Substitutions in an antibody Fv against a DUF1918 protein

Target, a DUF1918 domain-containing protein from Actinomycetes: MKAHVGDFLVVKGTTTDQHEQHAEIIGVRAEDGSPPYEVRWLGNGHEATVYPGTDALVVSAAEHAHAAERERH

Starting Fv (numbered sequentially along each chain, with H: for heavy, L: for light and no prefix for target residues): VH: EVQLVQSGAEVKKPGESLKISCKGSGYTFTDGLIGWVRQMPGKGLEWMGIIFPDDSDTRYSPSFQGQVTISADKSISTAYLQWSSLKASDTAMYYCARNGGNPYDIETYAYWGQGTLVTVSS VL: QSVLTQPPSVSGAPGQRVTISCTGSSSNIEGVLIVHWYQQLPGTAPKLLIYGNNYRASGVPDRFSGSKSGTSASLAITGLQSEDEADYYCQSPGDGNVFNVFGGGTKLTVL

A model of the two together, with the target as the first chain:
Amino acid sequence: MKAHVGDFLVVKGTTTDQHEQHAEIIGVRAEDGSPPYEVRWLGNGHEATVYPGTDALVVSAAEHAHAAERERH
Amino acid sequence: EVQLVQSGAEVKKPGESLKISCKGSGYTFTDGLIGWVRQMPGKGLEWMGIIFPDDSDTRYSPSFQGQVTISADKSISTAYLQWSSLKASDTAMYYCARNGGNPYDIETYAYWGQGTLVTVSS
Amino acid sequence: QSVLTQPPSVSGAPGQRVTISCTGSSSNIEGVLIVHWYQQLPGTAPKLLIYGNNYRASGVPDRFSGSKSGTSASLAITGLQSEDEADYYCQSPGDGNVFNVFGGGTKLTVL
Repeated sequence: MKAHVGDFLVVKGTTTDQHEQHAEIIGVRAEDGSPPYEVRWLGNGHEATVYPGTDALVVSAAEHAHAAERERH
Repeated sequence: EVQLVQSGAEVKKPGESLKISCKGSGYTFTDGLIGWVRQMPGKGLEWMGIIFPDDSDTRYSPSFQGQVTISADKSISTAYLQWSSLKASDTAMYYCARNGGNPYDIETYAYWGQGTLVTVSS
Repeated sequence: QSVLTQPPSVSGAPGQRVTISCTGSSSNIEGVLIVHWYQQLPGTAPKLLIYGNNYRASGVPDRFSGSKSGTSASLAITGLQSEDEADYYCQSPGDGNVFNVFGGGTKLTVL
């Protein structure tokens, strides 16, 4: 997994009543863009240092904006 | 009601081996991580390392690399800290802790075990 | 490598405001300081107080607050009470492969 500041982390919801979670990547410590990342969660604005699992995707800001526009739910 | 229950206090002699445990309940054990923290008598908190129980990916503080082994058995929701040969300087309180909220968070220890006191003396 | 520096002790009278500083080194060019705070009452396990610089953990009174500026973070306690007498630790990620660093701790004495 590789990311740059300004990319987005997208995490699928788990079981019942969990929604897809989105975060802005605000910090990247490794030169090769590998985790961990500093993020800001879009739902509540909380900042955290995260090591993403296999159920997470990194998308560009442009891709994130286009995906959000297509969602009906 | 997330709980971390640690094994009981230990009194050991230098050179003996030891394995202490941390059993998680009230959550899916493979979601997130378990960290181990040492506190020597009258001293501060020291991060020893973490384990991701799902795949046993383990990361150590440089100060503890090669000094201890961190492991987990996800079938019984239990993490372990072990020494092959104890020293008197290993006398300390040892805590396990779990990340909270987000399973990817590697730092926010929202839940702590009660501690295991290890005393190593001749 | 990475070190979090806290004063060894602070003190205040009941009802007053105290602050505890936590200063890190800024060794990563694109890194962002994210600090967590723990309270350890005598004879007990640590308890999360503040996470993500300024968010209170569940059940923590709003007289506890966190902030940061640059490479420094601060825990503020207003309306100081005798029950606040404890050791306080900051924590953040370290450099490179070091995922966690605790500060040396600050003993708060209520006069």

All structures and binding effects here are predictions from computed interfaces, not measurements.

Step 1. With H:E107T, the binder is predicted to outperform the starting design. The CDR-H3 glutamate hydrogen-bonds to and rests against target T49. Threonine keeps only the packing, while a salt bridge forms between L:D95 and R29. A shorter, uncharged side chain may fit better beside T49. This variant becomes the running best.

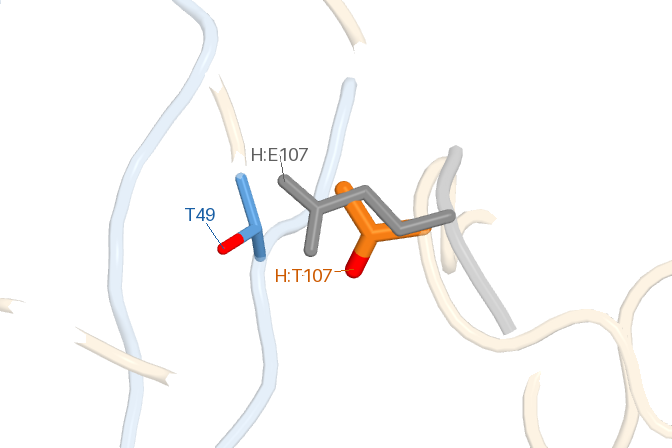
H:E107T beside T49, with the old side chain gray, the new one orange and the target blue. Each close-up shows one of several predicted models, with close polar atoms joined by dashes; the text goes by what most predictions agree on, which may be fewer bonds.

Step 2. In the L:I34S variant, predicted recognition of the target is poorer than in the running best. Isoleucine in CDR-L1 lies against E38, E47 and A48. Serine trades that packing for hydrogen bonds to E38 and the A48 backbone, and light-chain contacts with V28 and R29 lapse. The polar bonds apparently cannot replace nonpolar bulk, so isoleucine stays.

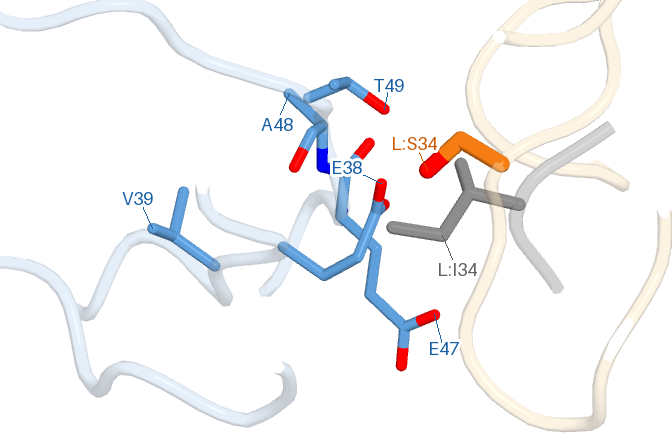
L:I34S with target E38, E47 and A48.

Step 3. Computed against the running best, H:D105L is strongly negative for binding. The CDR-H3 aspartate only grazes A48, T49 and V50, and the leucine variant cannot be placed reliably on the target. Such light contacts do not explain the loss, although aspartate may support the loop's shape. It is retained.

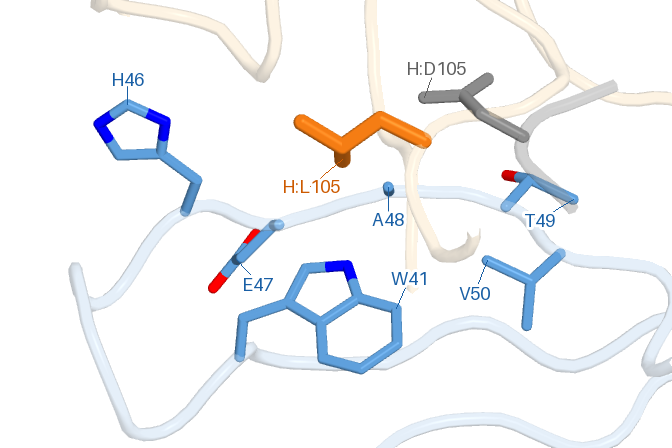
H:D105L laid onto the earlier pose, near target A48, T49 and V50.

Step 4. As a result of H:I106Q + L:Y55H, much predicted affinity is lost. H:I106 nestles against P36, T49 and Y51 and pairs with the T49 backbone, while L:Y55 in CDR-L2 touches H46 and hydrogen-bonds to the G45 backbone. The variant has no dependable binding geometry. Glutamine may be too polar for its site, but the two effects cannot be separated, and both substitutions are dropped.

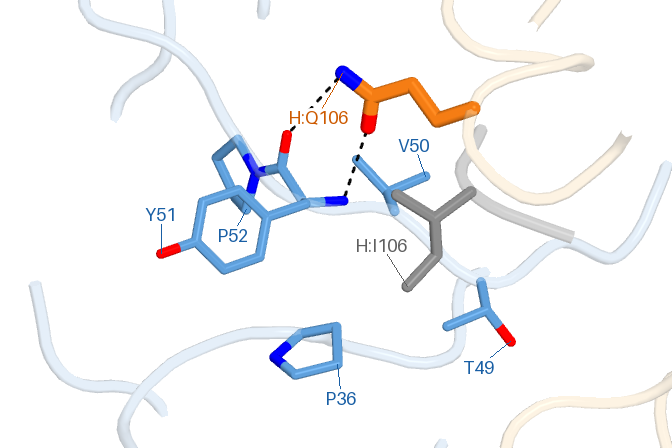
H:I106Q with target P36, T49 and Y51.

Step 5. When H:Y104S is introduced, the modelled complex is far weaker. This CDR-H3 tyrosine contacts V11, V50, Y51, P52 and G53, pairs with the Y51 backbone and hydrogen-bonds to D55. With serine, the Fv's placement becomes uncertain, probably because so small a side chain cannot cover the same surface. Tyrosine stays.

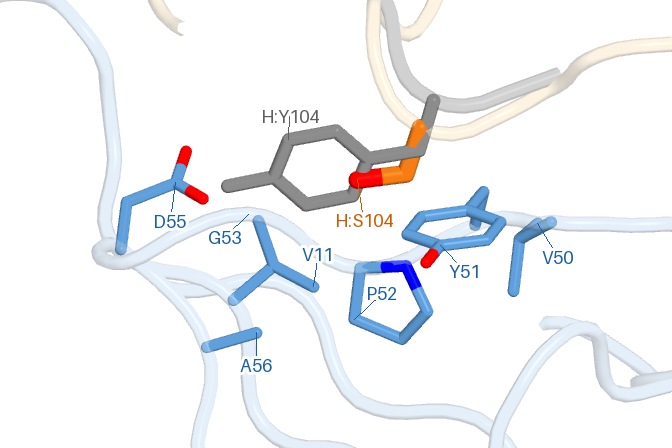
H:Y104S with target V11, Y51, P52 and D55.

Step 6. Assessed with L:N53H, the binder is predicted to perform like the running best. A CDR-L2 hydrogen bond to E47 fades to a glancing contact. CDR-H3 gains contacts with Q21, W41 and N44, while contacts with V28 and V50 and the L:D95 salt bridge disappear. The gains and losses may cancel, and the substitution is not kept.

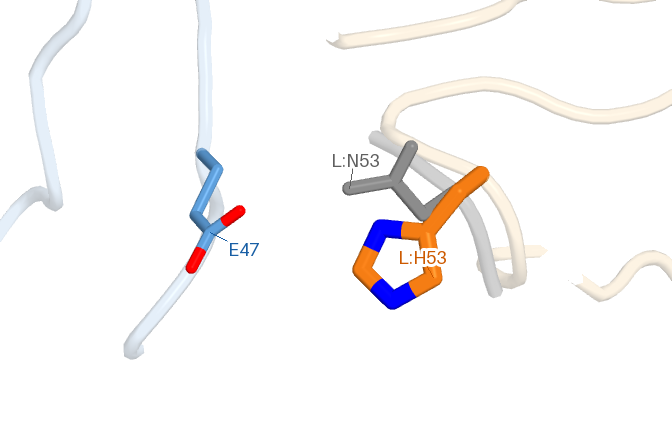
L:N53H beside target E47.

Step 7. In the L:G31A variant, predicted recognition is about equal to that of the running best. The CDR-L1 glycine skims V28, R29 and E38, whereas alanine forms a main-chain hydrogen bond with V28. There seems to be room for a methyl group but little benefit from it, so glycine remains.

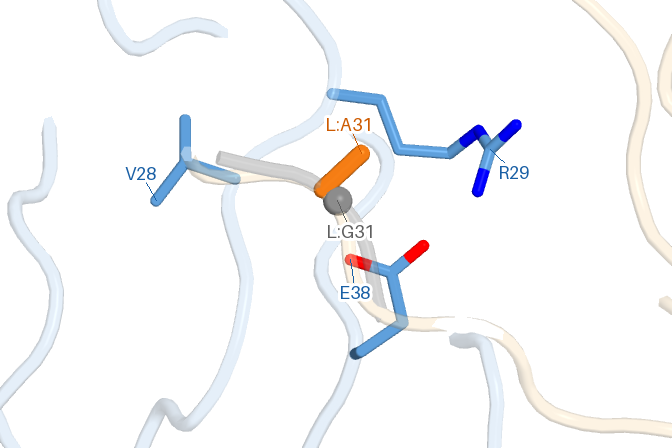
L:G31A with target V28, R29 and E38.

Step 8. For L:G94D, the computed outcome is strongly negative for binding. Glycine in CDR-L3 hardly meets R29. Aspartate bonds to it through its own backbone, and framework L:K68 gains a salt bridge to E47. These added contacts leave the loss unexplained; perhaps the loop needs glycine's flexibility or tolerates charge poorly here. The substitution is discarded.

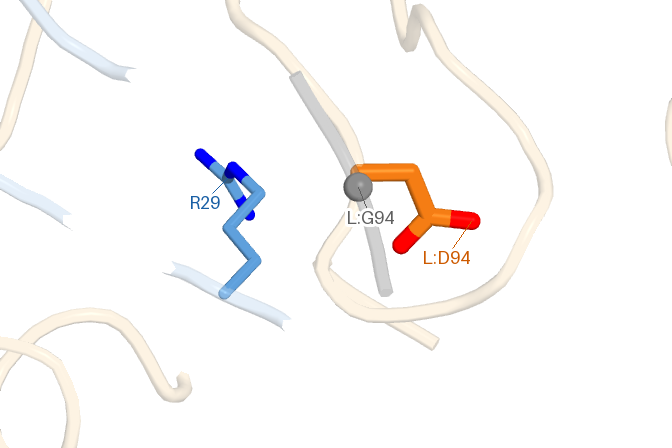
L:G94D beside target R29.

Step 9. As a result of H:N102V + H:Y104P, predicted affinity falls sharply. H:N102 in CDR-H3 hydrogen-bonds to Q21 and leans on W41, while H:Y104 covers the surface around Y51. The variant finds no convincing position on the target. Proline lacks both the aromatic ring and a backbone NH, which plausibly disrupts packing and backbone pairing, though valine may contribute. Neither is kept.

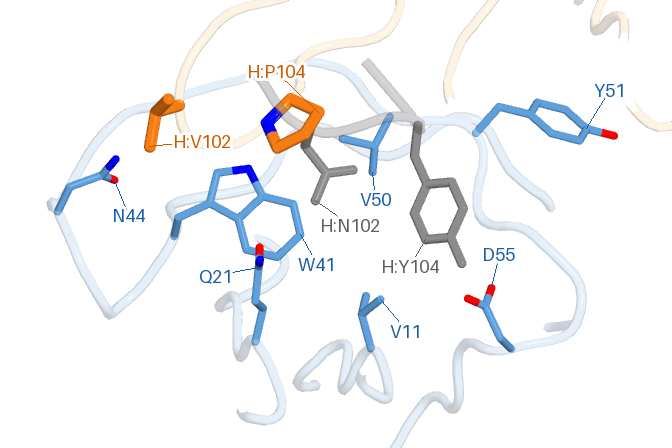
H:N102V + H:Y104P laid onto the earlier pose, near target Q21, W41, Y51 and D55.

Step 10. When H:I106N is introduced, the complex is predicted to be much weaker. Isoleucine's fit against P36, T49 and Y51 gives way to an unreliable binding geometry. This single substitution suggests, in agreement with step 4, that the target's proline and tyrosine rings favor a hydrocarbon partner over an amide. Isoleucine is retained.

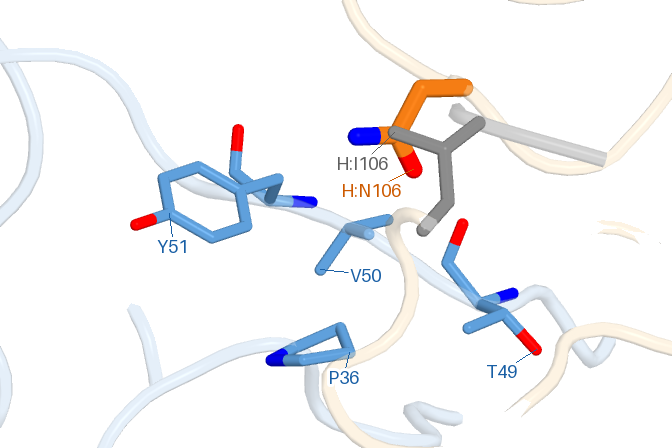
H:I106N laid onto the earlier pose, near target P36, T49 and Y51.

Step 11. With H:Y104F + L:G52D, the binder is expected to underperform the running best by a wide margin. Phenylalanine keeps only V11 and V50, losing both of tyrosine's hydrogen bonds; H:R59 also leaves Y51, and H:N102 leaves W41. In CDR-L2, where glycine brushes E47, aspartate bonds to H46 and lies against H46 and A48, and L:K68 pairs with E47. The missing hydroxyl or the added charge and bulk could be responsible. Both substitutions are dropped.

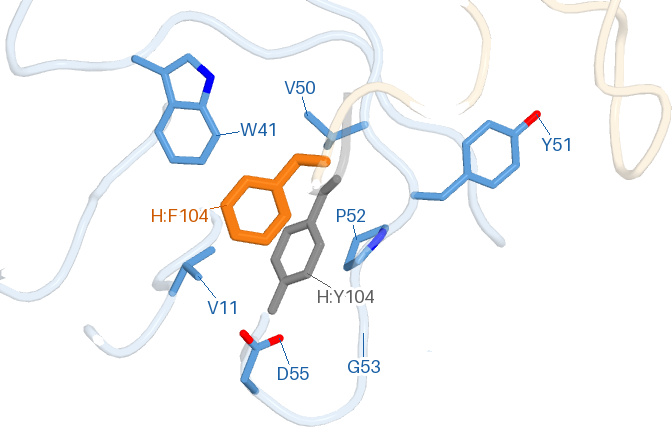
H:Y104F with target V11, V50, Y51 and D55.

Step 12. In the L:N53S + L:Y55A variant, predicted recognition is improved over the running best. Serine gives up the hydrogen bond to E47, and alanine loses the bond to G45 but still touches H46. L:K68 forms a salt bridge with E47, perhaps helped by the trimmed CDR-L2, although that bridge also appears in steps 8 and 11. Neither substitution can be credited alone, and both are carried forward.

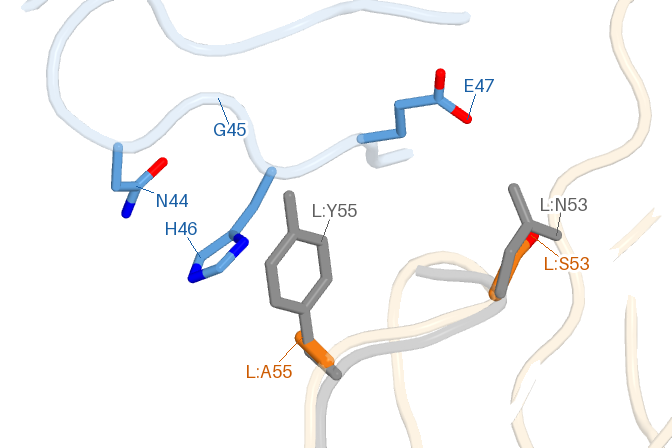
L:N53S + L:Y55A with target G45, H46 and E47.

Step 13. Computed against the running best, H:T107N + L:A55N is flat for binding. H:T107 now only brushes T49, as does its replacement, while L:N55 adds a hydrogen bond to the existing H46 contact. The new bond may merely repay the cost of removing water from the amide. The running best is unchanged.

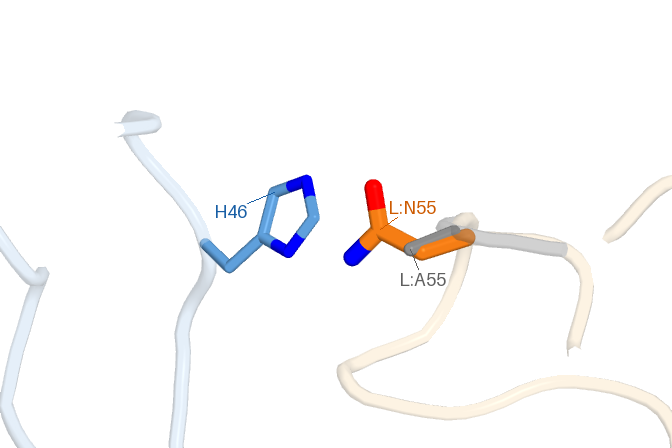
L:A55N beside target H46.

Step 14. As a result of L:E30G, predicted affinity is neither gained nor lost. The CDR-L1 glutamate has no persistent target contact in the running best, and glycine makes a main-chain hydrogen bond with V28. Glutamate makes that same bond in other variants, so its side chain seems to matter little. The substitution is not adopted.

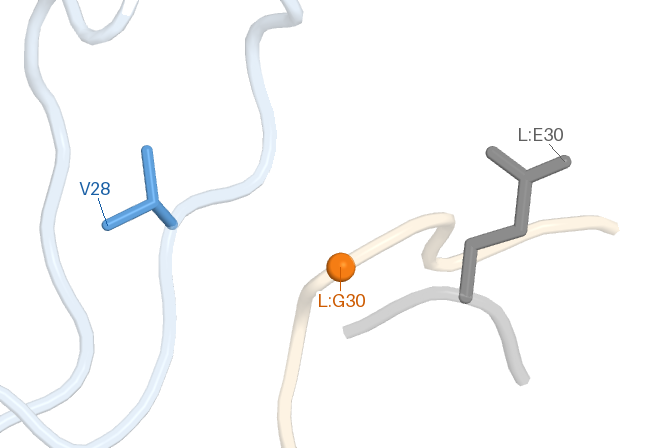
L:E30G beside target V28, with the old binder laid onto the new pose.

Step 15. When L:P93L is introduced, the modelled complex is tighter. Proline in CDR-L3 meets R29 and T49, and leucine keeps both while reaching P36. H:T107 settles against T49 again, and L:N28 packs against R29 and bonds to its backbone. The longer nonpolar side chain probably fills space beside P36. It is carried forward.

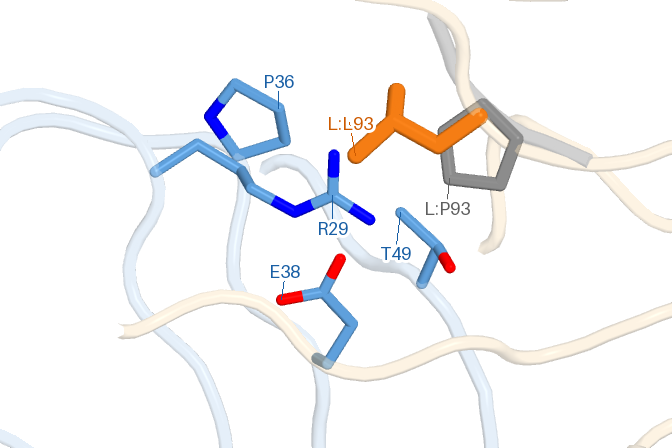
L:P93L with target R29, P36 and T49.

Step 16. Assessed with H:N102I, the binder is predicted to perform like the running best. Isoleucine keeps the W41 contact but loses the bond to Q21. H:P103 also meets W41, while L:N28 loses its bond to R29. Extra packing may offset the lost polar contacts, and asparagine stays.

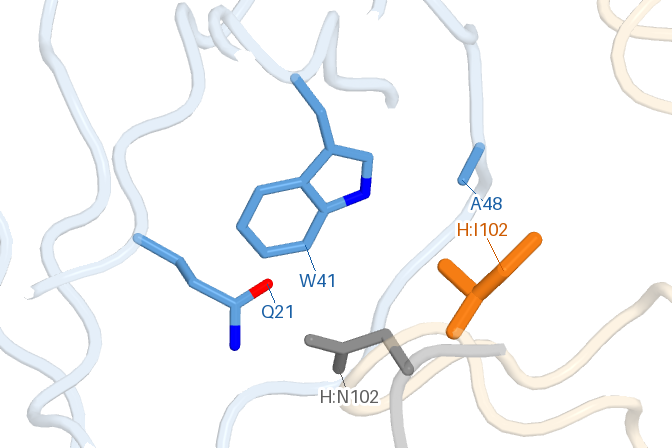
H:N102I with target Q21, W41 and A48.

The best design overall carries H:E107T + L:N53S + L:Y55A + L:P93L. Its interface is confidently modelled, and it is predicted to bind far better than the start.

Its sequence: VH: EVQLVQSGAEVKKPGESLKISCKGSGYTFTDGLIGWVRQMPGKGLEWMGIIFPDDSDTRYSPSFQGQVTISADKSISTAYLQWSSLKASDTAMYYCARNGGNPYDITTYAYWGQGTLVTVSS VL: QSVLTQPPSVSGAPGQRVTISCTGSSSNIEGVLIVHWYQQLPGTAPKLLIYGSNARASGVPDRFSGSKSGTSASLAITGLQSEDEADYYCQSLGDGNVFNVFGGGTKLTVL

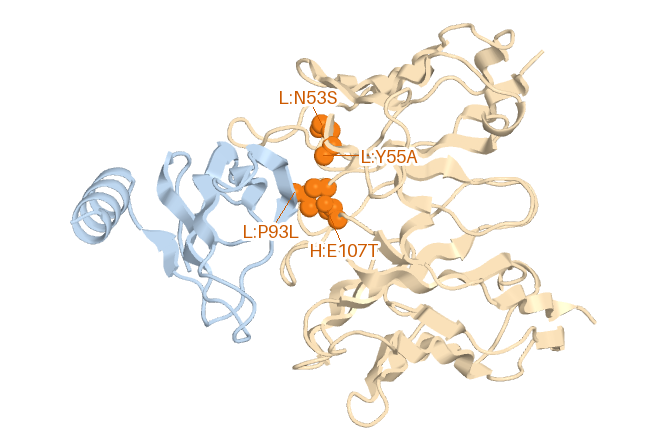
The final complex, with the target pale blue, the binder pale orange and side chains that differ from the start as orange spheres.

Against this target, the predictions favor a CDR-H3 that pairs with the backbone at T49 and Y51. It works best with tyrosine at H:104, whose ring covers the surface around V11 and P52 and whose hydroxyl can reach D55, and with nonpolar isoleucine at H:106, against P36 and Y51. A short, neutral residue suits H:107, while H:102 accepts asparagine or isoleucine against W41.

On the light chain, the predictions favor aliphatic bulk: isoleucine at L:34 against E38, E47 and A48, and leucine at L:93 reaching P36. Small residues at L:53 and L:55 are favored as a pair near H46 and E47. The predictions argue against polar replacements at H:106 or L:34 and against removing the H:104 ring. They also disfavor H:D105L and L:G94D, showing that a residue with little target contact is not necessarily free to change.